# Substitutions in a minibinder against a type I restriction-modification R subunit

The target is subunit R of a type I restriction-modification system from Gracilibacillus boraciitolerans, possibly a single domain of it.

Target sequence: MAALGKFRLFAETMTKYILAFEEVDEPYGMSQVDRLRLLYQEQVLSRSINELFQMIRMSGNKATHEALYGTVEEAKIIHRTAYQLATWYMEVYGDWNFEVPPPIKTQKILN

Starting binder sequence: MSEEEKEEEEDLEEELGFLILILSILDQIKKSSSKNSKIKKEEKETAKEQYDDLVEFIAELYGLTKEEVLEKVEEFRRRRKR

All structures and effects on binding described here come from computational prediction, and none has been measured.

## Trial 1

The binder receives E to Q at position 13, in helix 1, and R to W at position 82, its C-terminus. Neither original residue keeps steady contact with the target. When these substitutions are applied, predicted binding persists essentially unchanged, and the starting sequence remains the working design. Q13 only grazes target I104, and W82 finds no lasting partner.

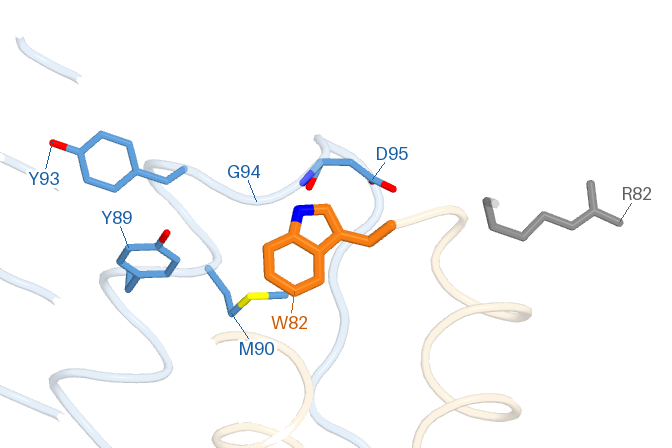
R to W at position 82, overlaid on the new pose near target Y89, M90 and Y93, with the old side chain gray, the new one orange and target residues blue. Throughout, dashed lines are the polar contacts of just the one model drawn; the discussion ignores those that don't recur across predictions.

## Trial 2

The substitutions are Y to I at position 62, in helix 2, and R to P at position 77, in helix 3. Y62 has no stable contact, while R77 rests against target W96. The variant is predicted to bind about as strongly as the working design and is not retained. P77 lies against target F98 and binder F76 picks up target P102, so helix 3 seems to trade contacts without net benefit.

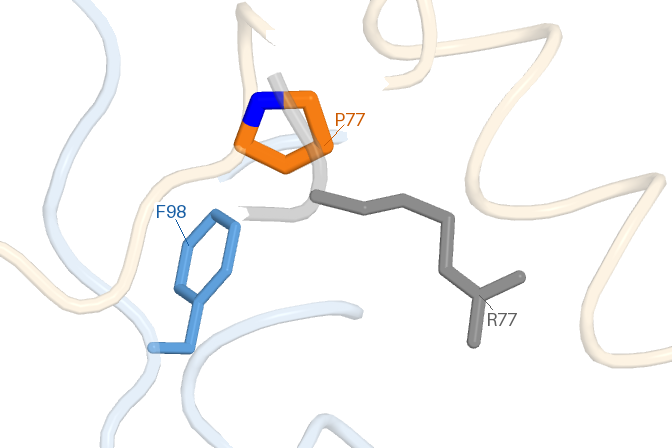
R to P at position 77, overlaid on the new pose beside target F98.

## Trial 3

Helix 1 receives L to M at position 12 and Q to S at position 28. L12 is not engaged, whereas Q28 hydrogen-bonds to the backbone of target Y93. In silico, the pair should not appreciably alter affinity, and the working design stands. Neither new residue holds a contact, which suggests that the bond to Y93 is dispensable.

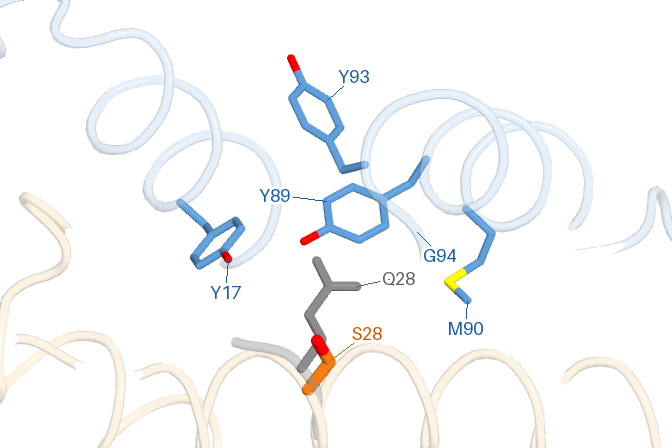
Q to S at position 28, with target Y89, M90, Y93 and G94.

## Trial 4

This trial combines I to M at position 20, in helix 1, with R to G at position 79, in helix 3. Both original residues lack steady target contacts. If these substitutions were made, binding would probably be unaffected, so neither is kept. M20 and G79 likewise stay out of the interface.

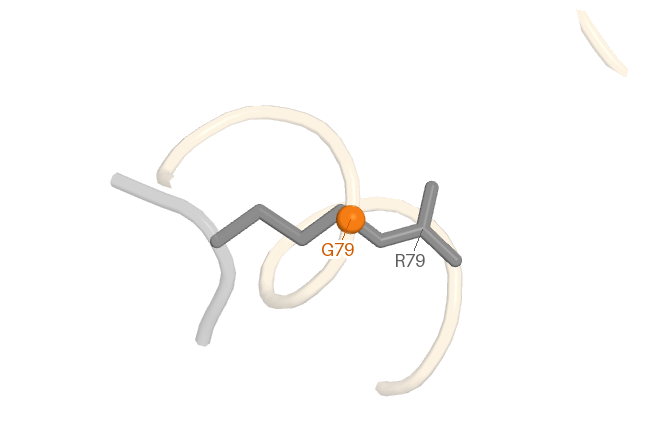
R to G at position 79, overlaid on the new pose, with no target residue near enough to draw.

## Trial 5

Helix 2 receives D to R at position 53 and Y to H at position 62. D53 forms a salt bridge with target K6, and Y62 has no regular partner. With these applied, predicted binding weakens sharply, and both are discarded. The variant cannot be placed reliably on the target. Since position 62 tolerates isoleucine in trial 2, the likelier cause is R53, which removes the salt bridge and sets a positive charge near a lysine.

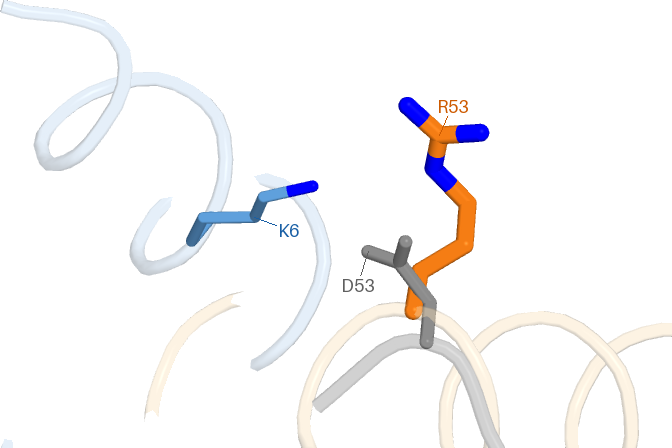
D to R at position 53, with target K6.

## Trial 6

D to P at position 53 is paired with R to Y at position 79, replacing the salt-bridge partner of target K6 and an unengaged helix 3 residue. The variant appears in the prediction to bind far less strongly than the working design and is dropped. Again no dependable binding arrangement emerges. Loss of the aspartate is common to trials 5 and 6 and may explain both, although proline could also distort helix 2.

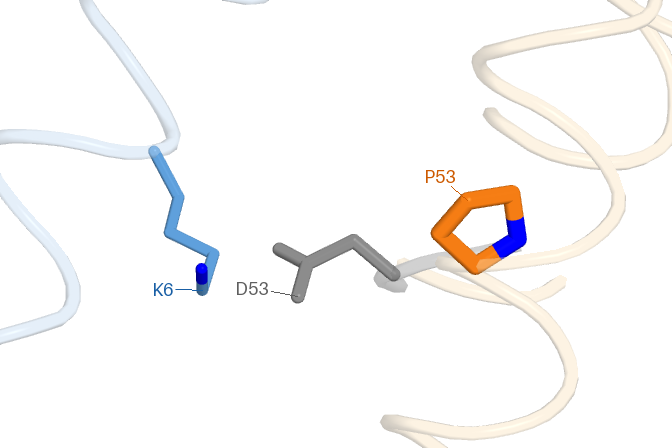
D to P at position 53, with target K6.

## Trial 7

The substitutions are E to T at position 15, in helix 1, and Q to R at position 50, in helix 2. E15 brushes target H79, while Q50 lies against target L9 and hydrogen-bonds to its backbone and to target T13. In silico, the pair should lower affinity greatly, and it is rejected. No trustworthy pose is available to inspect. A long, charged arginine may be unable to reproduce the glutamine's bonds, but its effect is not separated from that of T15.

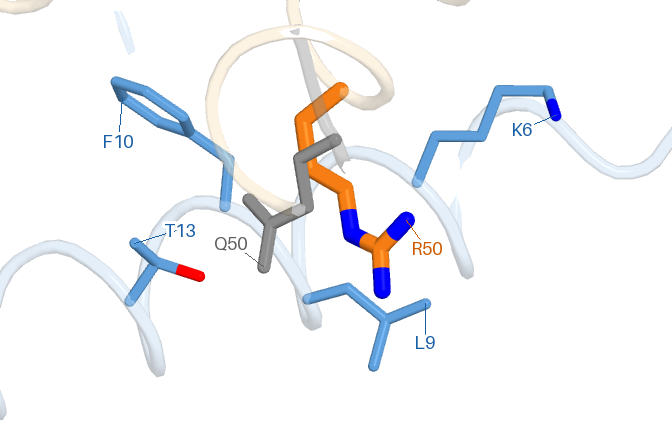
Q to R at position 50, with target K6, L9, F10 and T13.

## Trial 8

The binder receives I to M at position 29, in helix 1, and E to Y at position 43, in helix 2. I29 contacts target T13 and Y17, and E43 lies along target K16, close to the like charge of target E26. If both substitutions were made, binding would probably be much improved, and this variant becomes the working design.

M29 keeps the earlier contacts, reaches target M14 and Y89, and hydrogen-bonds through its backbone to Y17. Y43 packs against target K16 and Y17 and hydrogen-bonds to E26. The pose shifts, with binder K38 gaining a salt bridge to target D25 and binder I39 moving from target A20 to F21. Fuller packing by the flexible methionine and relief of charge repulsion are both plausible contributors.

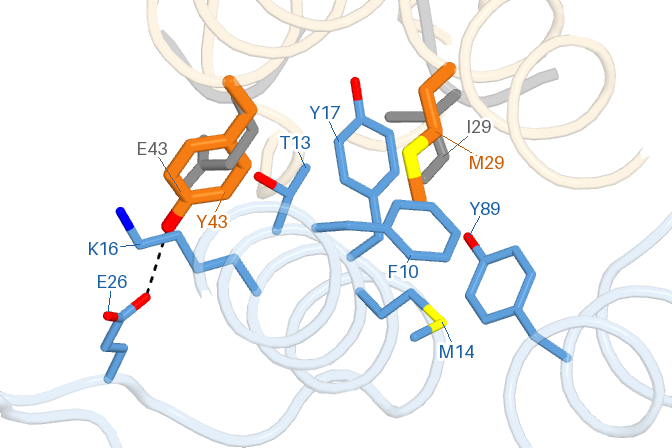
I to M at position 29 and E to Y at position 43, with target T13, M14, K16, Y17, E26 and Y89.

## Trial 9

Helix 2 receives Y to W at position 43 and Q to Y at position 50. Y43 contacts target K16, Y17 and E26, while Q50 touches target L9 and now hydrogen-bonds to T13 and the F10 backbone. When these are applied, the modelled interaction weakens, and the working design is unchanged. W43 keeps the packing but not the bond to E26. Y50 lies against target K6 and F10 without hydrogen bonds, and binder F57 loses target K6. The bulky ring at position 50 may disturb this patch, though W43 could contribute.

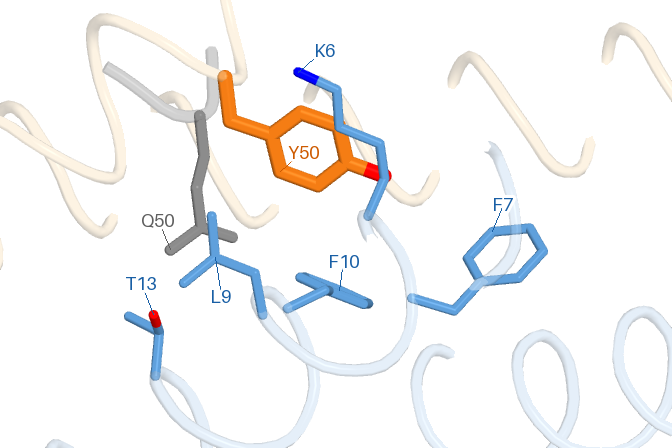
Q to Y at position 50, with target K6, L9, F10 and T13.

## Trial 10

Two loop residues change, K to Q at position 38 and R to E at position 80. K38 contacts target A20 and E23 and pairs with D25, while R80 skims the target around W96. The variant seems likely to bind about as strongly as the working design, by prediction, and is not adopted. In a shifted pose, Q38 preserves the packing without the salt bridge, and E80 only grazes W96. The charge pair with D25 therefore appears inessential.

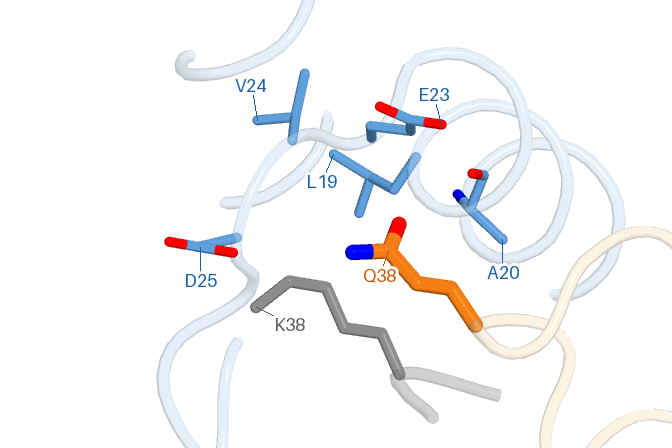
K to Q at position 38, with target A20, E23 and D25.

## Trial 11

This trial makes E to F at position 10, in helix 1, and R to E at position 79, in helix 3. E10 has no steady partner, and R79 now lightly touches target P103. In silico, affinity should stay about level, and the substitutions are set aside. The pose shifts, E79 is unengaged, and F10 of the binder only brushes target H79 and R80, probably burying too little surface to matter.

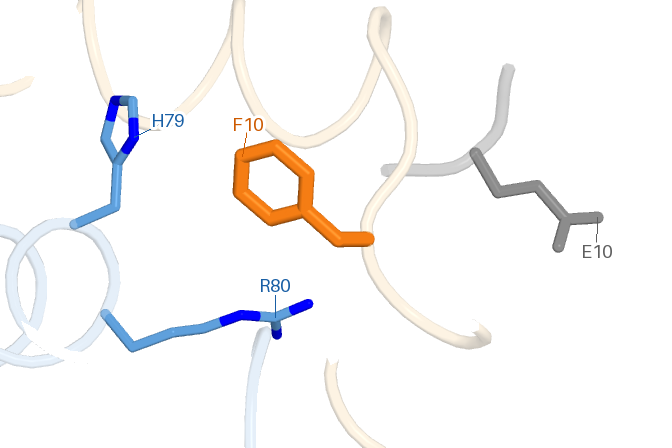
E to F at position 10, overlaid on the new pose near target H79 and R80.

## Trial 12

The same sites receive E to R at position 10 and R to K at position 79, where the only existing contact is the faint one with target P103. If these were made, binding would probably be much the same, so the working design stays. Neither new residue engages the target, and both positions appear indifferent to charge.

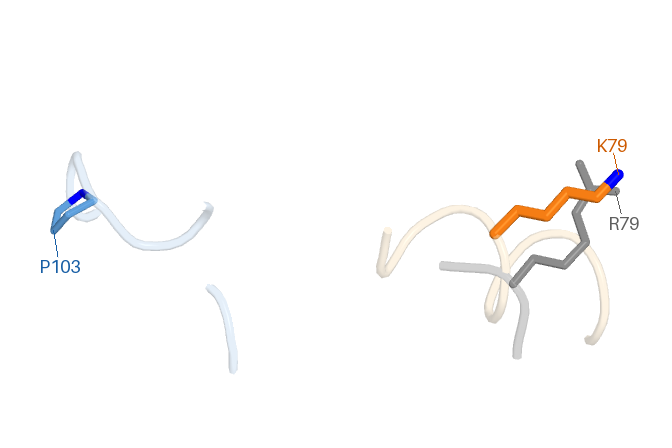
R to K at position 79, with target P103.

## Trial 13

Y to N at position 43 is combined with R to M at position 82. Y43 packs against target K16 and Y17 and bonds to E26, while the terminal R82 is free. When the pair is applied, predicted binding holds roughly steady, and it is not carried forward. N43 retains the packing without the hydrogen bond, and M82 remains free. Neither the ring nor the bond to E26 seems required, so the gain in trial 8 may owe more to M29 or to removing the glutamate.

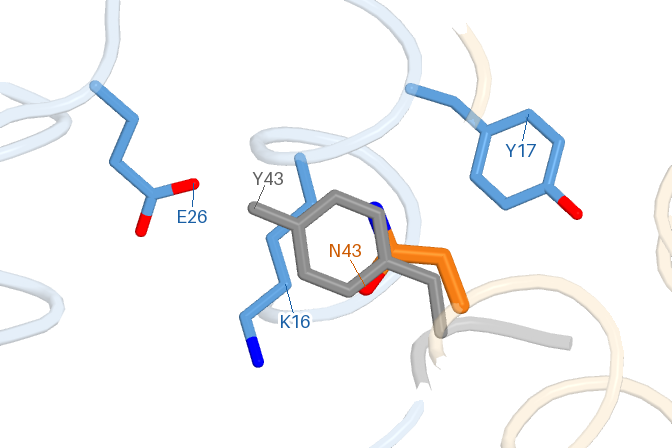
Y to N at position 43, with target K16, Y17 and E26.

## Trial 14

Helix 2 receives Y to I at position 43 and F to E at position 57. Y43 contacts target K16, Y17 and E26, and F57 lies against target K6. The variant is expected to bind less strongly than the working design and is discarded. The binder adopts a different pose, in which I43 touches only K16 and E57 forms a salt bridge with K6. The new charge pair apparently fails to offset the lost packing at Y17, the lost phenyl ring, or both.

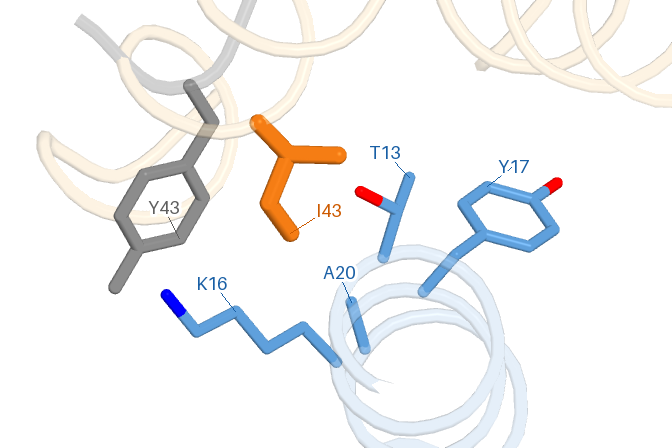
Y to I at position 43, overlaid on the new pose with target T13, K16, Y17 and A20.

## Trial 15

Helix 1 receives E to L at position 15, F to L at position 18 and I to V at position 22. E15 hydrogen-bonds to target H79, F18 sits among target F7, H79, A82 and Y83, and I22 contacts target F7 and F10. In silico, the set should raise affinity, and it enters the working design.

L15 packs against H79, L18 keeps the partners of the phenylalanine, and V22 retains only F10. Binder E7 and D11 gain salt bridges to target K76. A more compact, nonpolar face may seat the helix better against these aromatic residues, but no single substitution can be credited.

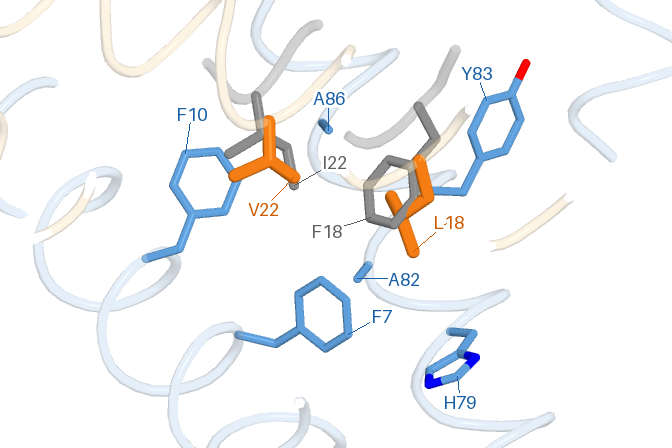
F to L at position 18 and I to V at position 22, with target F7, F10, H79, A82 and Y83.

## Trial 16

The substitutions are E to L at position 7, in the N-terminal loop, L to K at position 19, in helix 1, and Q to R at position 50. E7 pairs with target K76, L19 contacts target F7, and Q50 bonds to target T13 and the L9 backbone. If these were made, binding would probably be compromised, and none is kept. In a shifted pose, L7 grazes target V72 and K76, K19 exchanges packing on F7 for a hydrogen bond to target H79, and R50 touches L9 without hydrogen bonds. Every replacement of Q50 accompanies a predicted decline, suggesting that its bonds matter.

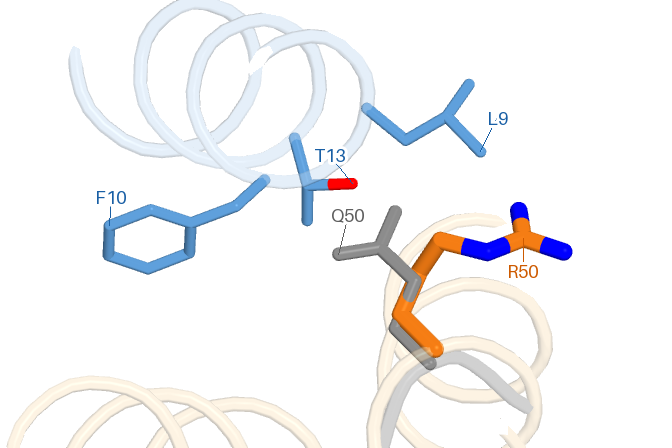
Q to R at position 50, with target L9, F10 and T13.

## Trial 17

The binder receives E to M at position 7 and Q to N at position 28. E7 pairs with target K76, while Q28 lies against target G94 and D95 and bonds to the backbones of Y93 and D95. When these are applied, the modelled interaction strengthens, and both join the working design.

M7 packs against target V72 and H79, and N28 against target W96. Binder E3 gains a bond to the backbone of target M1, and binder K6 reaches target V72. Closer attachment of the N-terminal loop may outweigh the lost polar contacts, although N28 could share the credit.

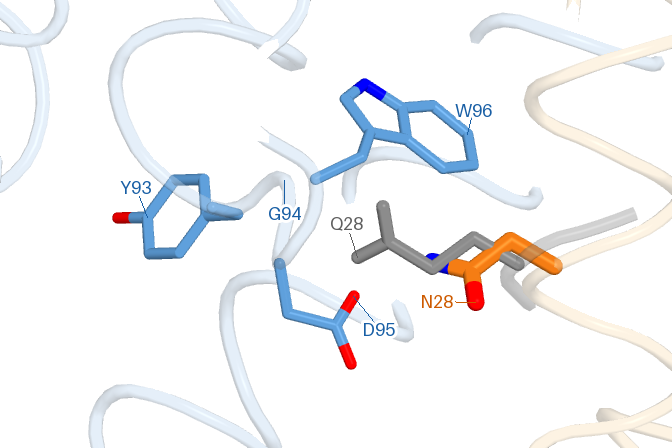
Q to N at position 28, with target Y93, G94, D95 and W96.

## Trial 18

This trial makes L to R at positions 18 and 19, in helix 1, and F to Y at position 57, in helix 2. L18 contacts target F7, H79, A82 and Y83, L19 contacts target F7, and F57 covers target A2, A3 and K6. The variant is predicted to bind less strongly than the working design and is rejected. The pose shifts, leaving R18 with only H79 and Y83, R19 grazing H79, and Y57 disengaged. Several contacts of the binder's N-terminal loop also disappear. Charged or more polar groups probably suit these largely nonpolar patches poorly.

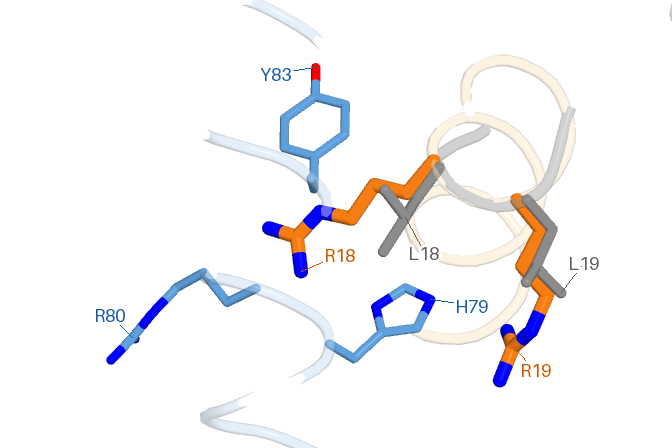
L to R at positions 18 and 19, overlaid on the new pose with target H79, R80 and Y83.

## Trial 19

Helix 1 receives L to F at position 18 and N to L at position 28. L18 sits among target F7, H79, A82 and Y83, and N28 rests on target W96. In silico, the pair should lower affinity substantially, and the working design stands. F18 adds target F10, and L28 moves onto target Y89, M90, Y93 and G94. The pose shifts, however, and binder E3, K6 and M7 lose contacts. Added bulk may displace the helix, but earlier designs accommodate F18, and the contacts do not fully explain so large a decline.

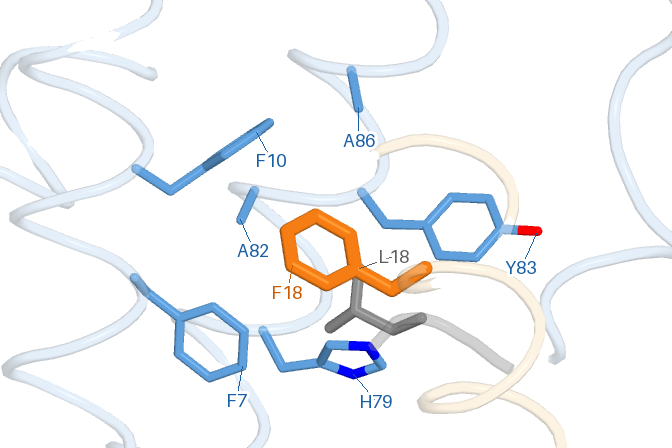
L to F at position 18, with target F7, F10, H79, A82 and Y83.

## Final design and interface preferences

The best design is that of trial 17, which also carries the substitutions of trials 8 and 15. It is predicted to bind far better than the starting binder, with a confidently modelled interface.

Final sequence: MSEEEKMEEEDLEELLGLLILVLSILDNMKKSSSKNSKIKKEYKETAKEQYDDLVEFIAELYGLTKEEVLEKVEEFRRRRKR

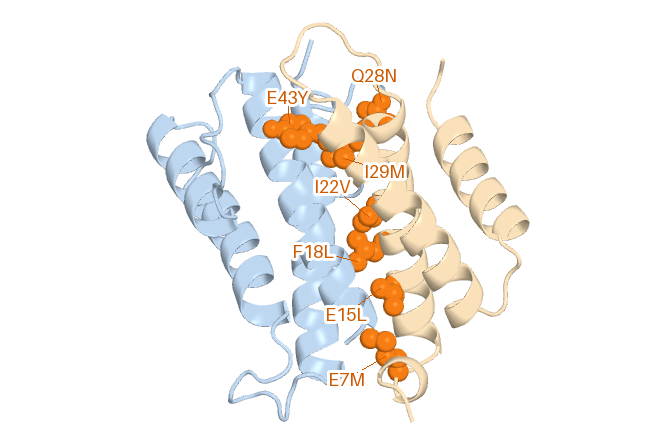
The final complex, with the target pale blue, the binder pale orange and side chains that differ from the start as orange spheres.

The predictions favor a nonpolar, mainly aliphatic face on helix 1. Binder L15, L18, L19 and V22 cover target F7, F10, H79 and Y83, while L21, I25 and L26, which are never varied, extend the packing across target F10, A86, Y89 and M90. Binder M29 reaches target M14 and Y17. Toward the N-terminus, binder M7 covers target V72 and H79, and binder D11 pairs with target K76.

On helix 2, the favored residues are glutamine at position 50 for hydrogen bonds to target L9 and T13, aspartate at 53 opposite target K6, and phenylalanine at 57 over target A2 and A3. Position 43 appears to suit an uncharged residue that reaches target K16 and Y17, such as tyrosine or asparagine, and position 28 a polar one. The tested sites in helix 3 and the C-terminal tail make little difference.

Because substitutions are tested together, individual assignments remain inferences. With that caveat, the predictions argue against replacing binder Q50, D53 or F57, placing positive charges at 18 or 19, putting an acid at 43 beside target E26, and combining phenylalanine at 18 with leucine at 28.